The starting design is a 75-residue helical minibinder set against a DUF192 domain-containing protein from Taylorella equigenitalis. All the structures and binding outcomes described here come from computation, and none has been measured.

Target sequence: MTHKLIKKFSLFLLFVGLISPVYADPAQKTLIINDSKLSVEIADTPSSQQLGLMHRETLDPNHGMLFVFEEPQKLCFWMKNTLIPLSIAYIDQNFKIIDILDMQPLDETPICAKQDAQYALEVNQGWFKLNNIKIGDLIGISK

Starting binder sequence: GLDLFSEEEKEEYEEIIESKGGHTELANLLERILRRKGFTEEQVEEFKEIMDKNMSKMTLEQLVELFEEFVEENQ

Folding the sequences together gives this model.
Amino acid sequence: MTHKLIKKFSLFLLFVGLISPVYADPAQKTLIINDSKLSVEIADTPSSQQLGLMHRETLDPNHGMLFVFEEPQKLCFWMKNTLIPLSIAYIDQNFKIIDILDMQPLDETPICAKQDAQYALEVNQGWFKLNNIKIGDLIGISK
Amino acid sequence: GLDLFSEEEKEEYEEIIESKGGHTELANLLERILRRKGFTEEQVEEFKEIMDKNMSKMTLEQLVELFEEFVEENQ
């Protein structure tokens, strides 16, 4: 019954070949802020949070990155190795935007939240202003 | 110096230098080092307040120096 052994071996190789690589794409979500939609990558692991949007040469106009931390803390981000002009919103545990700041490419000056934050949202610089998003606005997560 | 760091903590520091939120990650690492060295939660909270006041004004190396001074003053 050599035919059965060959099929069993081939099936095993197919299952091994379907294992997701260590570099699986970041989870993506849609945020709704007022009437504006934003497609975000989720940075909720140490490695994804450490990398952020570093080394990216472009970011689509309605695309961003949402950093998710386990608890409110003093958050400071910089633009080391970051080539795209960005704006950052710091967001509290109640999904309220508590600060919005612009950040310049390659600037290693830390930009810190004025209060403890649990989330940070990075977008192309000017996106919050274009969409009339201000401090105090709430972030909604959709599917 | 990183004389107060374990080998694993030195490796973590090298990753922090290159990370997006390096100042935040350093603050968290330094708090863990204080706890490992047996400092009280009151002392850790005192150090956390010192870091919160200085993180926007100092380099990572300057913050490590501030940490070394704190440890020396409170041992």

The binder meets the target mainly through the end of helix 1, the following loop and the start of helix 2. From the loop, K20 reaches among target M54, F67 and F77 and forms a salt bridge with target E122. Nearby, binder residues 23 to 28 lie along the target stretch from Q73 to W78 and also touch Q50 and P110. Helix 3 adds contacts with target K74, C76 and C112. Each design below is compared with the baseline, the best binder up to that point.

## Design 1: S19T, E25I, M55Q and L60F

In the starting binder, S19 and E25 rest against target Q50, E25 also hydrogen bonding to it. M55 lies on target K74 and C76, and L60 grazes target W78. With these substitutions, the binder likely ranks far below the baseline. No reliable pose emerges, so the loss cannot be traced to any one of them.

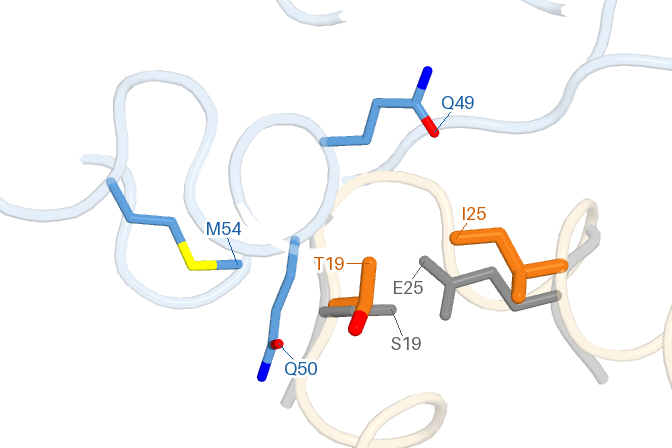
S19T and E25I near target Q49, Q50 and M54, with old side chains in gray, new ones in orange and target residues in blue. In every panel, a dashed line is a polar contact in that particular model; the text goes by what most predictions agree on, which may be fewer bonds.

## Design 2: H23L and T24Q

H23 sits against target W78 and P110, while T24 touches target L75 and hydrogen bonds to the backbone of K74 and C76. This form is predicted to grip the target far less tightly, and its placement is uncertain. Leucine lacks histidine's flat ring, and glutamine may be too long to replace threonine's close backbone bonds. Either could be responsible.

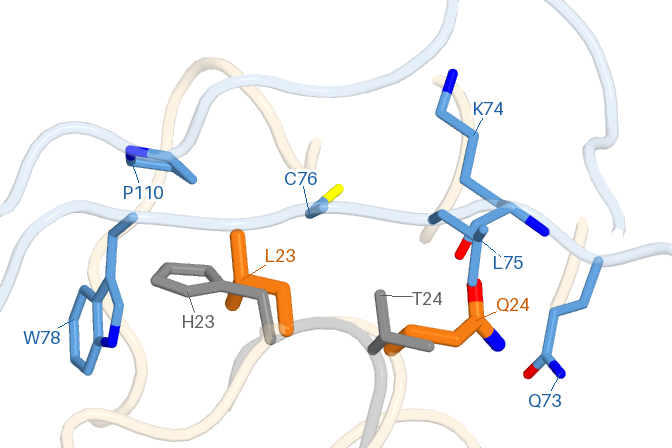
H23L and T24Q overlaid on the earlier pose, beside target Q73 to C76, W78 and P110.

## Design 3: H23I

Here only the histidine against target W78 and P110 changes. The H23I variant shows greatly reduced predicted binding and has no dependable pose. Hydrophobicity alone seems insufficient at this spot: a flat, polar ring probably fits against tryptophan and proline in a way that branched isoleucine cannot.

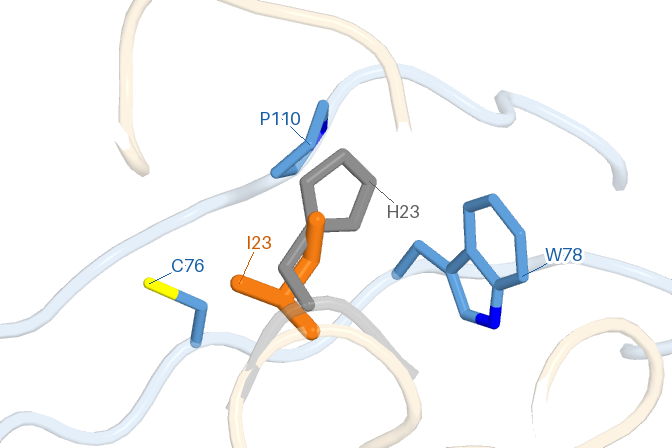
H23I beside target C76, W78 and P110.

## Design 4: K20W

Besides its salt bridge to target E122 and its packing on M54, F67 and F77, K20 hydrogen bonds to target T82 and the backbone of W78. With K20W, the binder likely falls far below the baseline. It finds no convincing position on the target. The site appears to suit a slender chain with a positive tip, and tryptophan is bulky and uncharged.

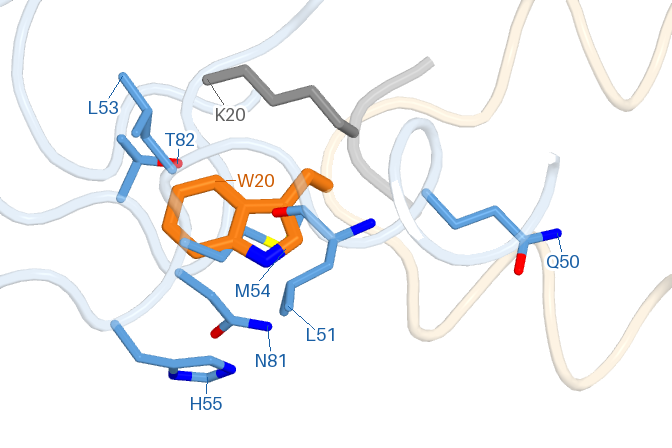
K20W overlaid on the earlier pose, among target Q50, M54, N81 and T82.

## Design 5: I17A, G21P, G22A and N28E

I17 takes part in a backbone hydrogen bond with target K80, and N28 hydrogen bonds to target Q73. G21 only brushes target C76, and G22 has no consistent partner. This form is expected to grip the target far more tightly, and it becomes the baseline with all four substitutions.

P21 now packs against target F77 and A22 against W78. A17 keeps the K80 bond, while E28 makes only slight contact with Q73. Binder K20 loses target F67 and one bond to W78 but gains Q50, binder T24 gains Q73, and binder D52 comes near the like-charged target D116. Replacing flexible glycines plausibly stiffens the turn while covering aromatic surface, though no substitution is tested alone.

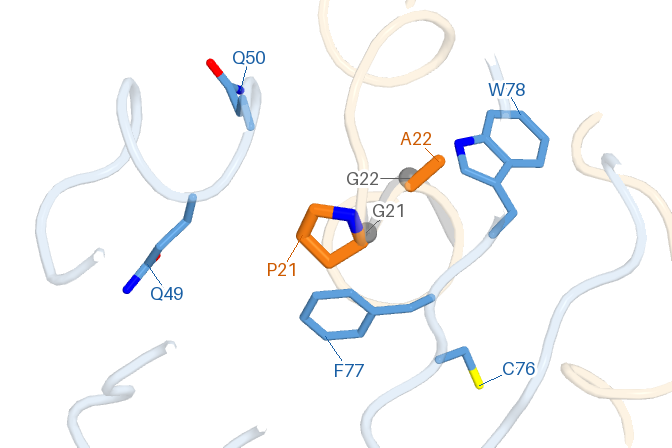
G21P and G22A near target Q50, C76, F77 and W78.

## Design 6: S56A

S56, in helix 3, rests on target C112. The S56A variant shows plainly improved predicted binding and is carried forward as the baseline. A56 touches the same residue, so no new contact explains the gain. A small nonpolar group may suit the cysteine better than a hydroxyl does, and alanine also favors helices.

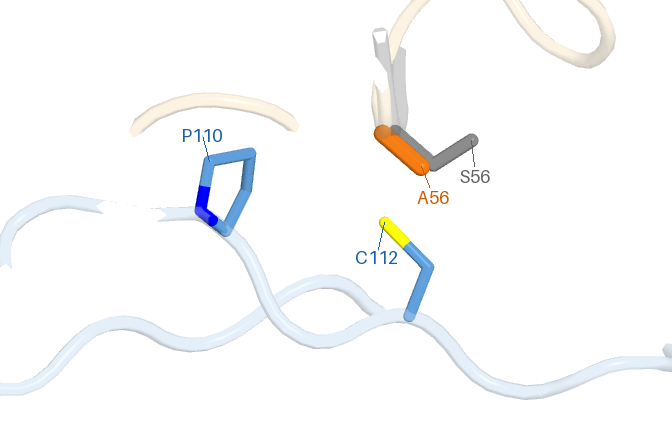
S56A beside target P110 and C112.

## Design 7: E25D and L60F

E25 packs on and hydrogen bonds to target Q50, and in the current baseline L60 leans on target W78. With this pair, the binder likely ranks far beneath the baseline. D25 hardly reaches Q50, and F60 has no lasting target contact. Aspartate keeps the charge but is one carbon shorter, suggesting that reach matters, although the lost W78 contact could also contribute.

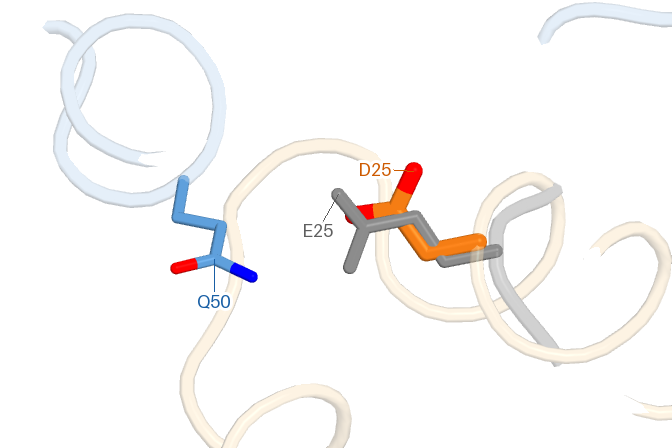
E25D beside target Q50.

## Design 8: A17K, H23F, E28Q and D52F

A17 has the backbone bond to target K80, and H23 contacts target W78 and P110. In this baseline E28 hydrogen bonds to target Q73, and D52 lies on target K74, near D116. This form is predicted to hold the target much less tightly.

Each new residue keeps its predecessor's packing or hydrogen bond, and the like-charge pairing with D116 disappears. Elsewhere, however, binder T24, M55 and A56 lose target Q73, K74 and C112, respectively. The larger side chains may nudge the helices out of place, but the cause is not isolated.

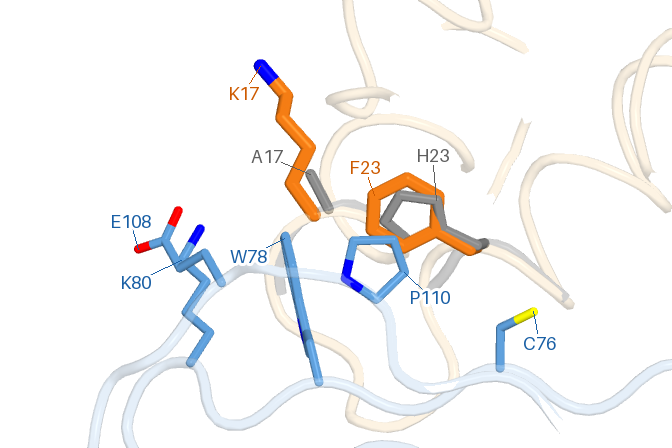
H23F and A17K near target W78, K80, E108 and P110.

## Design 9: K20H and T24V

K20 pairs with target E122, and T24 bonds to the backbone of target K74 and C76. The variant shows sharply reduced predicted binding, with no trustworthy pose. Histidine is shorter than lysine and mostly neutral, while valine copies threonine's shape without its hydroxyl. Each probably gives up polar interactions, and their effects cannot be separated.

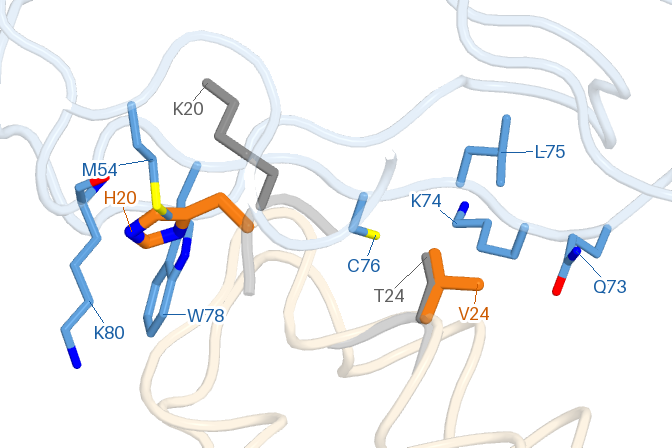
K20H and T24V overlaid on the earlier pose, near target M54, K74, C76 and W78.

## Design 10: K20N and A56R

These substitutions replace the lysine that reaches target E122 and the alanine on target C112. With both, the binder likely ranks well below the baseline, and its position is unresolved. Asparagine cannot form the salt bridge, and arginine may crowd a contact that a methyl group fills.

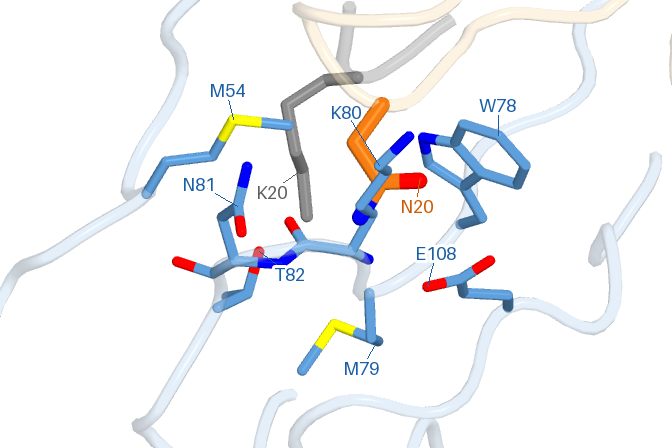
K20N overlaid on the earlier pose, near target M54, W78, K80 and T82.

## Design 11: K20R and E28Y

K20 bonds to target E122, T82 and W78, and E28 to target Q73. This form is expected to grip the target about as tightly as the baseline, which stays in place. R20 keeps the salt bridge, the W78 bonds and the packing on Q50, M54 and F77, but loses T82. Y28 makes no stable contact. Arginine's long, positive side chain seems an adequate substitute for lysine, and the Q73 bond looks dispensable, unless opposing effects cancel.

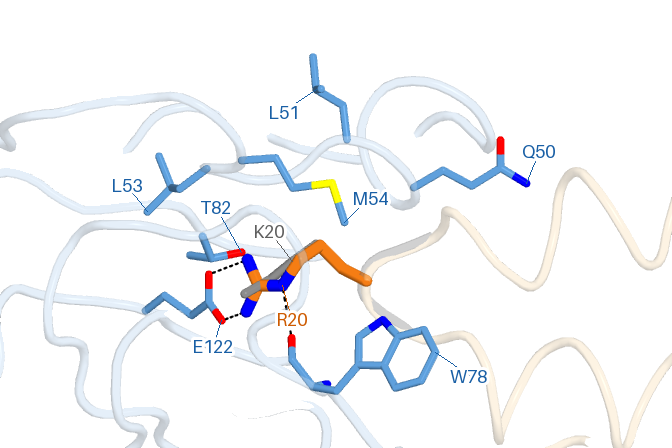
K20R among target Q50, M54, W78, T82 and E122.

## Design 12: E18Q, A22P, E28Q and A56T

E18 forms a salt bridge with target K80 and a hydrogen bond with N81. A22, E28 and A56 touch target W78, Q73 and C112, respectively. The variant shows much weaker predicted binding and no settled pose. Neutralizing E18, adding a second consecutive proline and placing branched threonine in helix 3 are all possible causes.

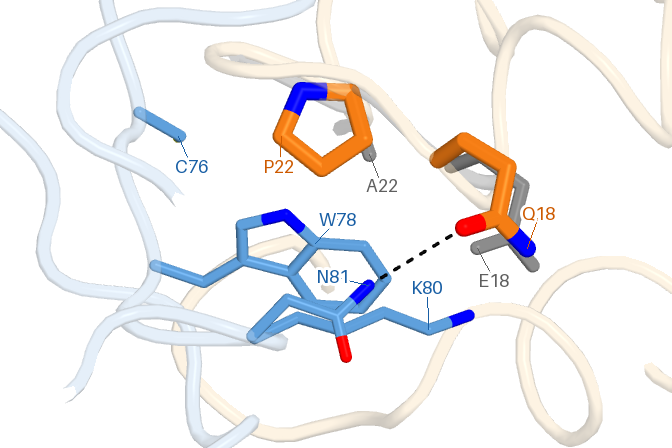
E18Q and A22P near target C76, W78, K80 and N81.

## Design 13: K20R and E25M

K20 sits among target M54, F77 and E122, and E25 hydrogen bonds to target Q50. With these substitutions, the binder likely ranks clearly above the baseline, and both are carried forward.

R20 retains the E122 salt bridge but loses the T82 bond and the packing on Q50. M25 gives up glutamate's hydrogen bond and lies across both target Q49 and Q50. Since K20R brought no net predicted gain in design 11, methionine's broader packing is the likelier explanation, though E25M is not tested alone.

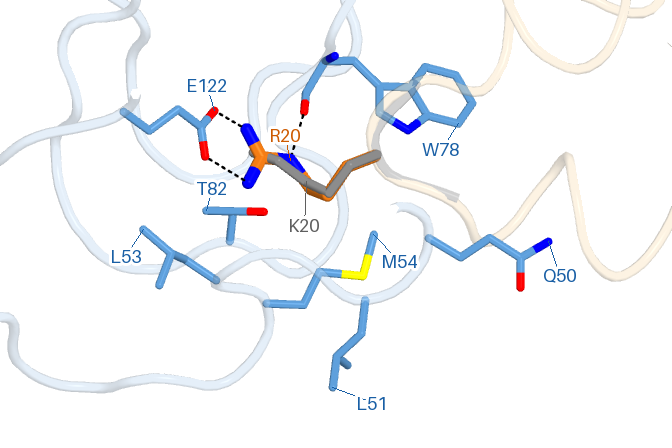
K20R beside target Q50, M54, W78 and E122.

## Design 14: A17H

A17 meets target K80 through a backbone hydrogen bond. The A17H form is predicted to grip the target about as tightly, so the baseline keeps alanine. H17 preserves the bond, while binder L60 slips off target W78. A backbone interaction probably leaves some freedom in the choice of side chain.

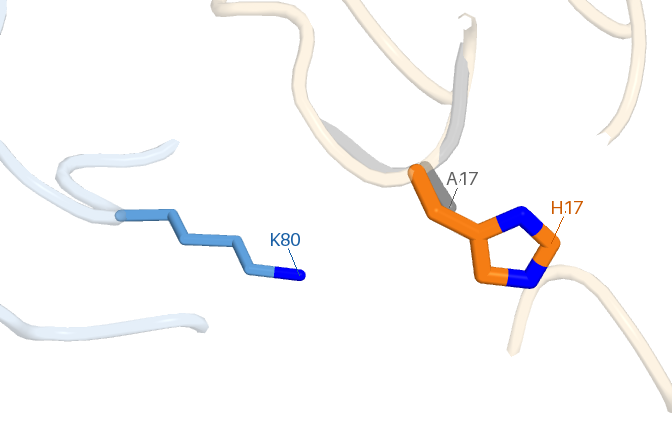
A17H beside target K80.

## Design 15: E18Q, R20Y, A22L and L60F

E18 and R20 form salt bridges with target K80 and E122, respectively, and A22 and L60 both rest on target W78. The variant shows far poorer predicted binding and cannot be placed reliably. It removes the charges behind both salt bridges and adds bulk around W78, and any of these changes might account for the loss.

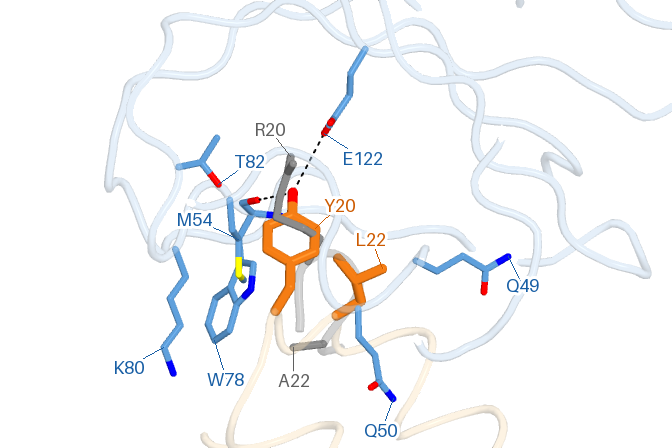
R20Y and A22L near target Q50, M54, W78 and E122.

## Design 16: M25V

M25 stretches across target Q49 and Q50. With M25V, the binder likely ranks far below the baseline. V25 has no persistent target contact, and the pose shifts. Valine is hydrophobic but probably too short, as aspartate seemed to be, and its branching near the backbone is also unfavorable in a helix.

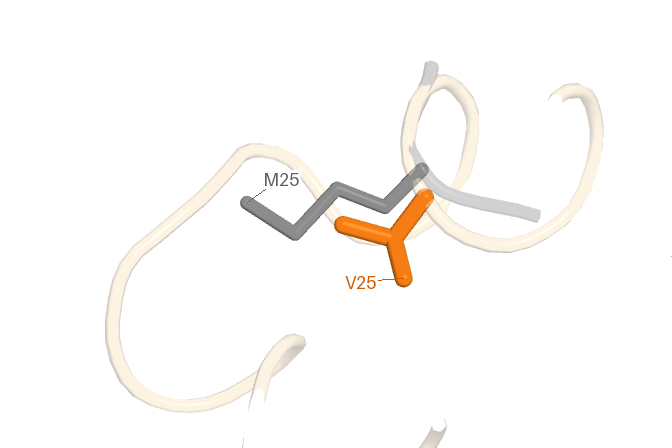
M25V with the old binder overlaid on the new pose, where no target residue is near enough to draw.

## The resulting binder

The best binder overall is design 13, which carries I17A, K20R, G21P, G22A, E25M, N28E and S56A. It is predicted to bind far better than the starting design, with a confidently modelled interface.

Final binder sequence: GLDLFSEEEKEEYEEIAESRPAHTMLAELLERILRRKGFTEEQVEEFKEIMDKNMAKMTLEQLVELFEEFVEENQ

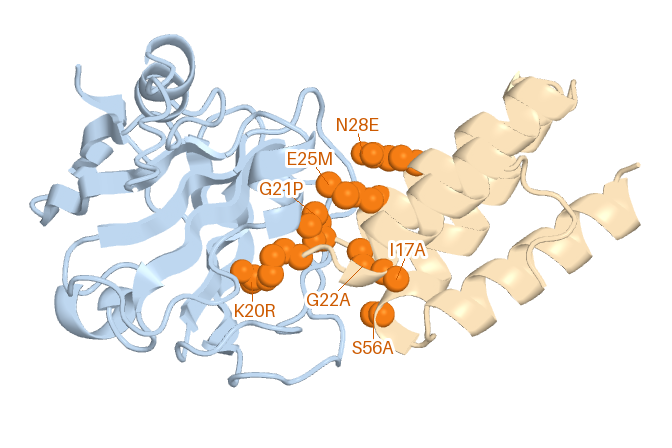
The final complex, with the target in pale blue, the binder in pale orange and side chains that differ from the start as orange spheres.

## What this target wants

The predictions favor an interface centered on binder positions 20 to 25. Position 20 wants a long, positive side chain, lysine or arginine, that passes target M54 and F77 to reach E122. Proline at 21 and alanine at 22 cover target F77 and W78, though their support comes from a combined change. Histidine is preferred at 23, against target W78 and P110, and threonine at 24 supplies bonds to the target backbone. Position 25 favors a long, unbranched side chain such as methionine that reaches target Q49 and Q50.

Around this core, the predictions favor alanine at 56 against target C112, while positions 17 and 28 appear more tolerant. Keeping E18 and L60 is prudent, although they are only ever changed alongside other residues. The clearest things to avoid are tryptophan at 20, isoleucine at 23 and valine at 25, each of which alone causes a large predicted loss. Combined changes also caution against other uncharged residues at 20, removing the hydroxyl at 24 and enlarging 56.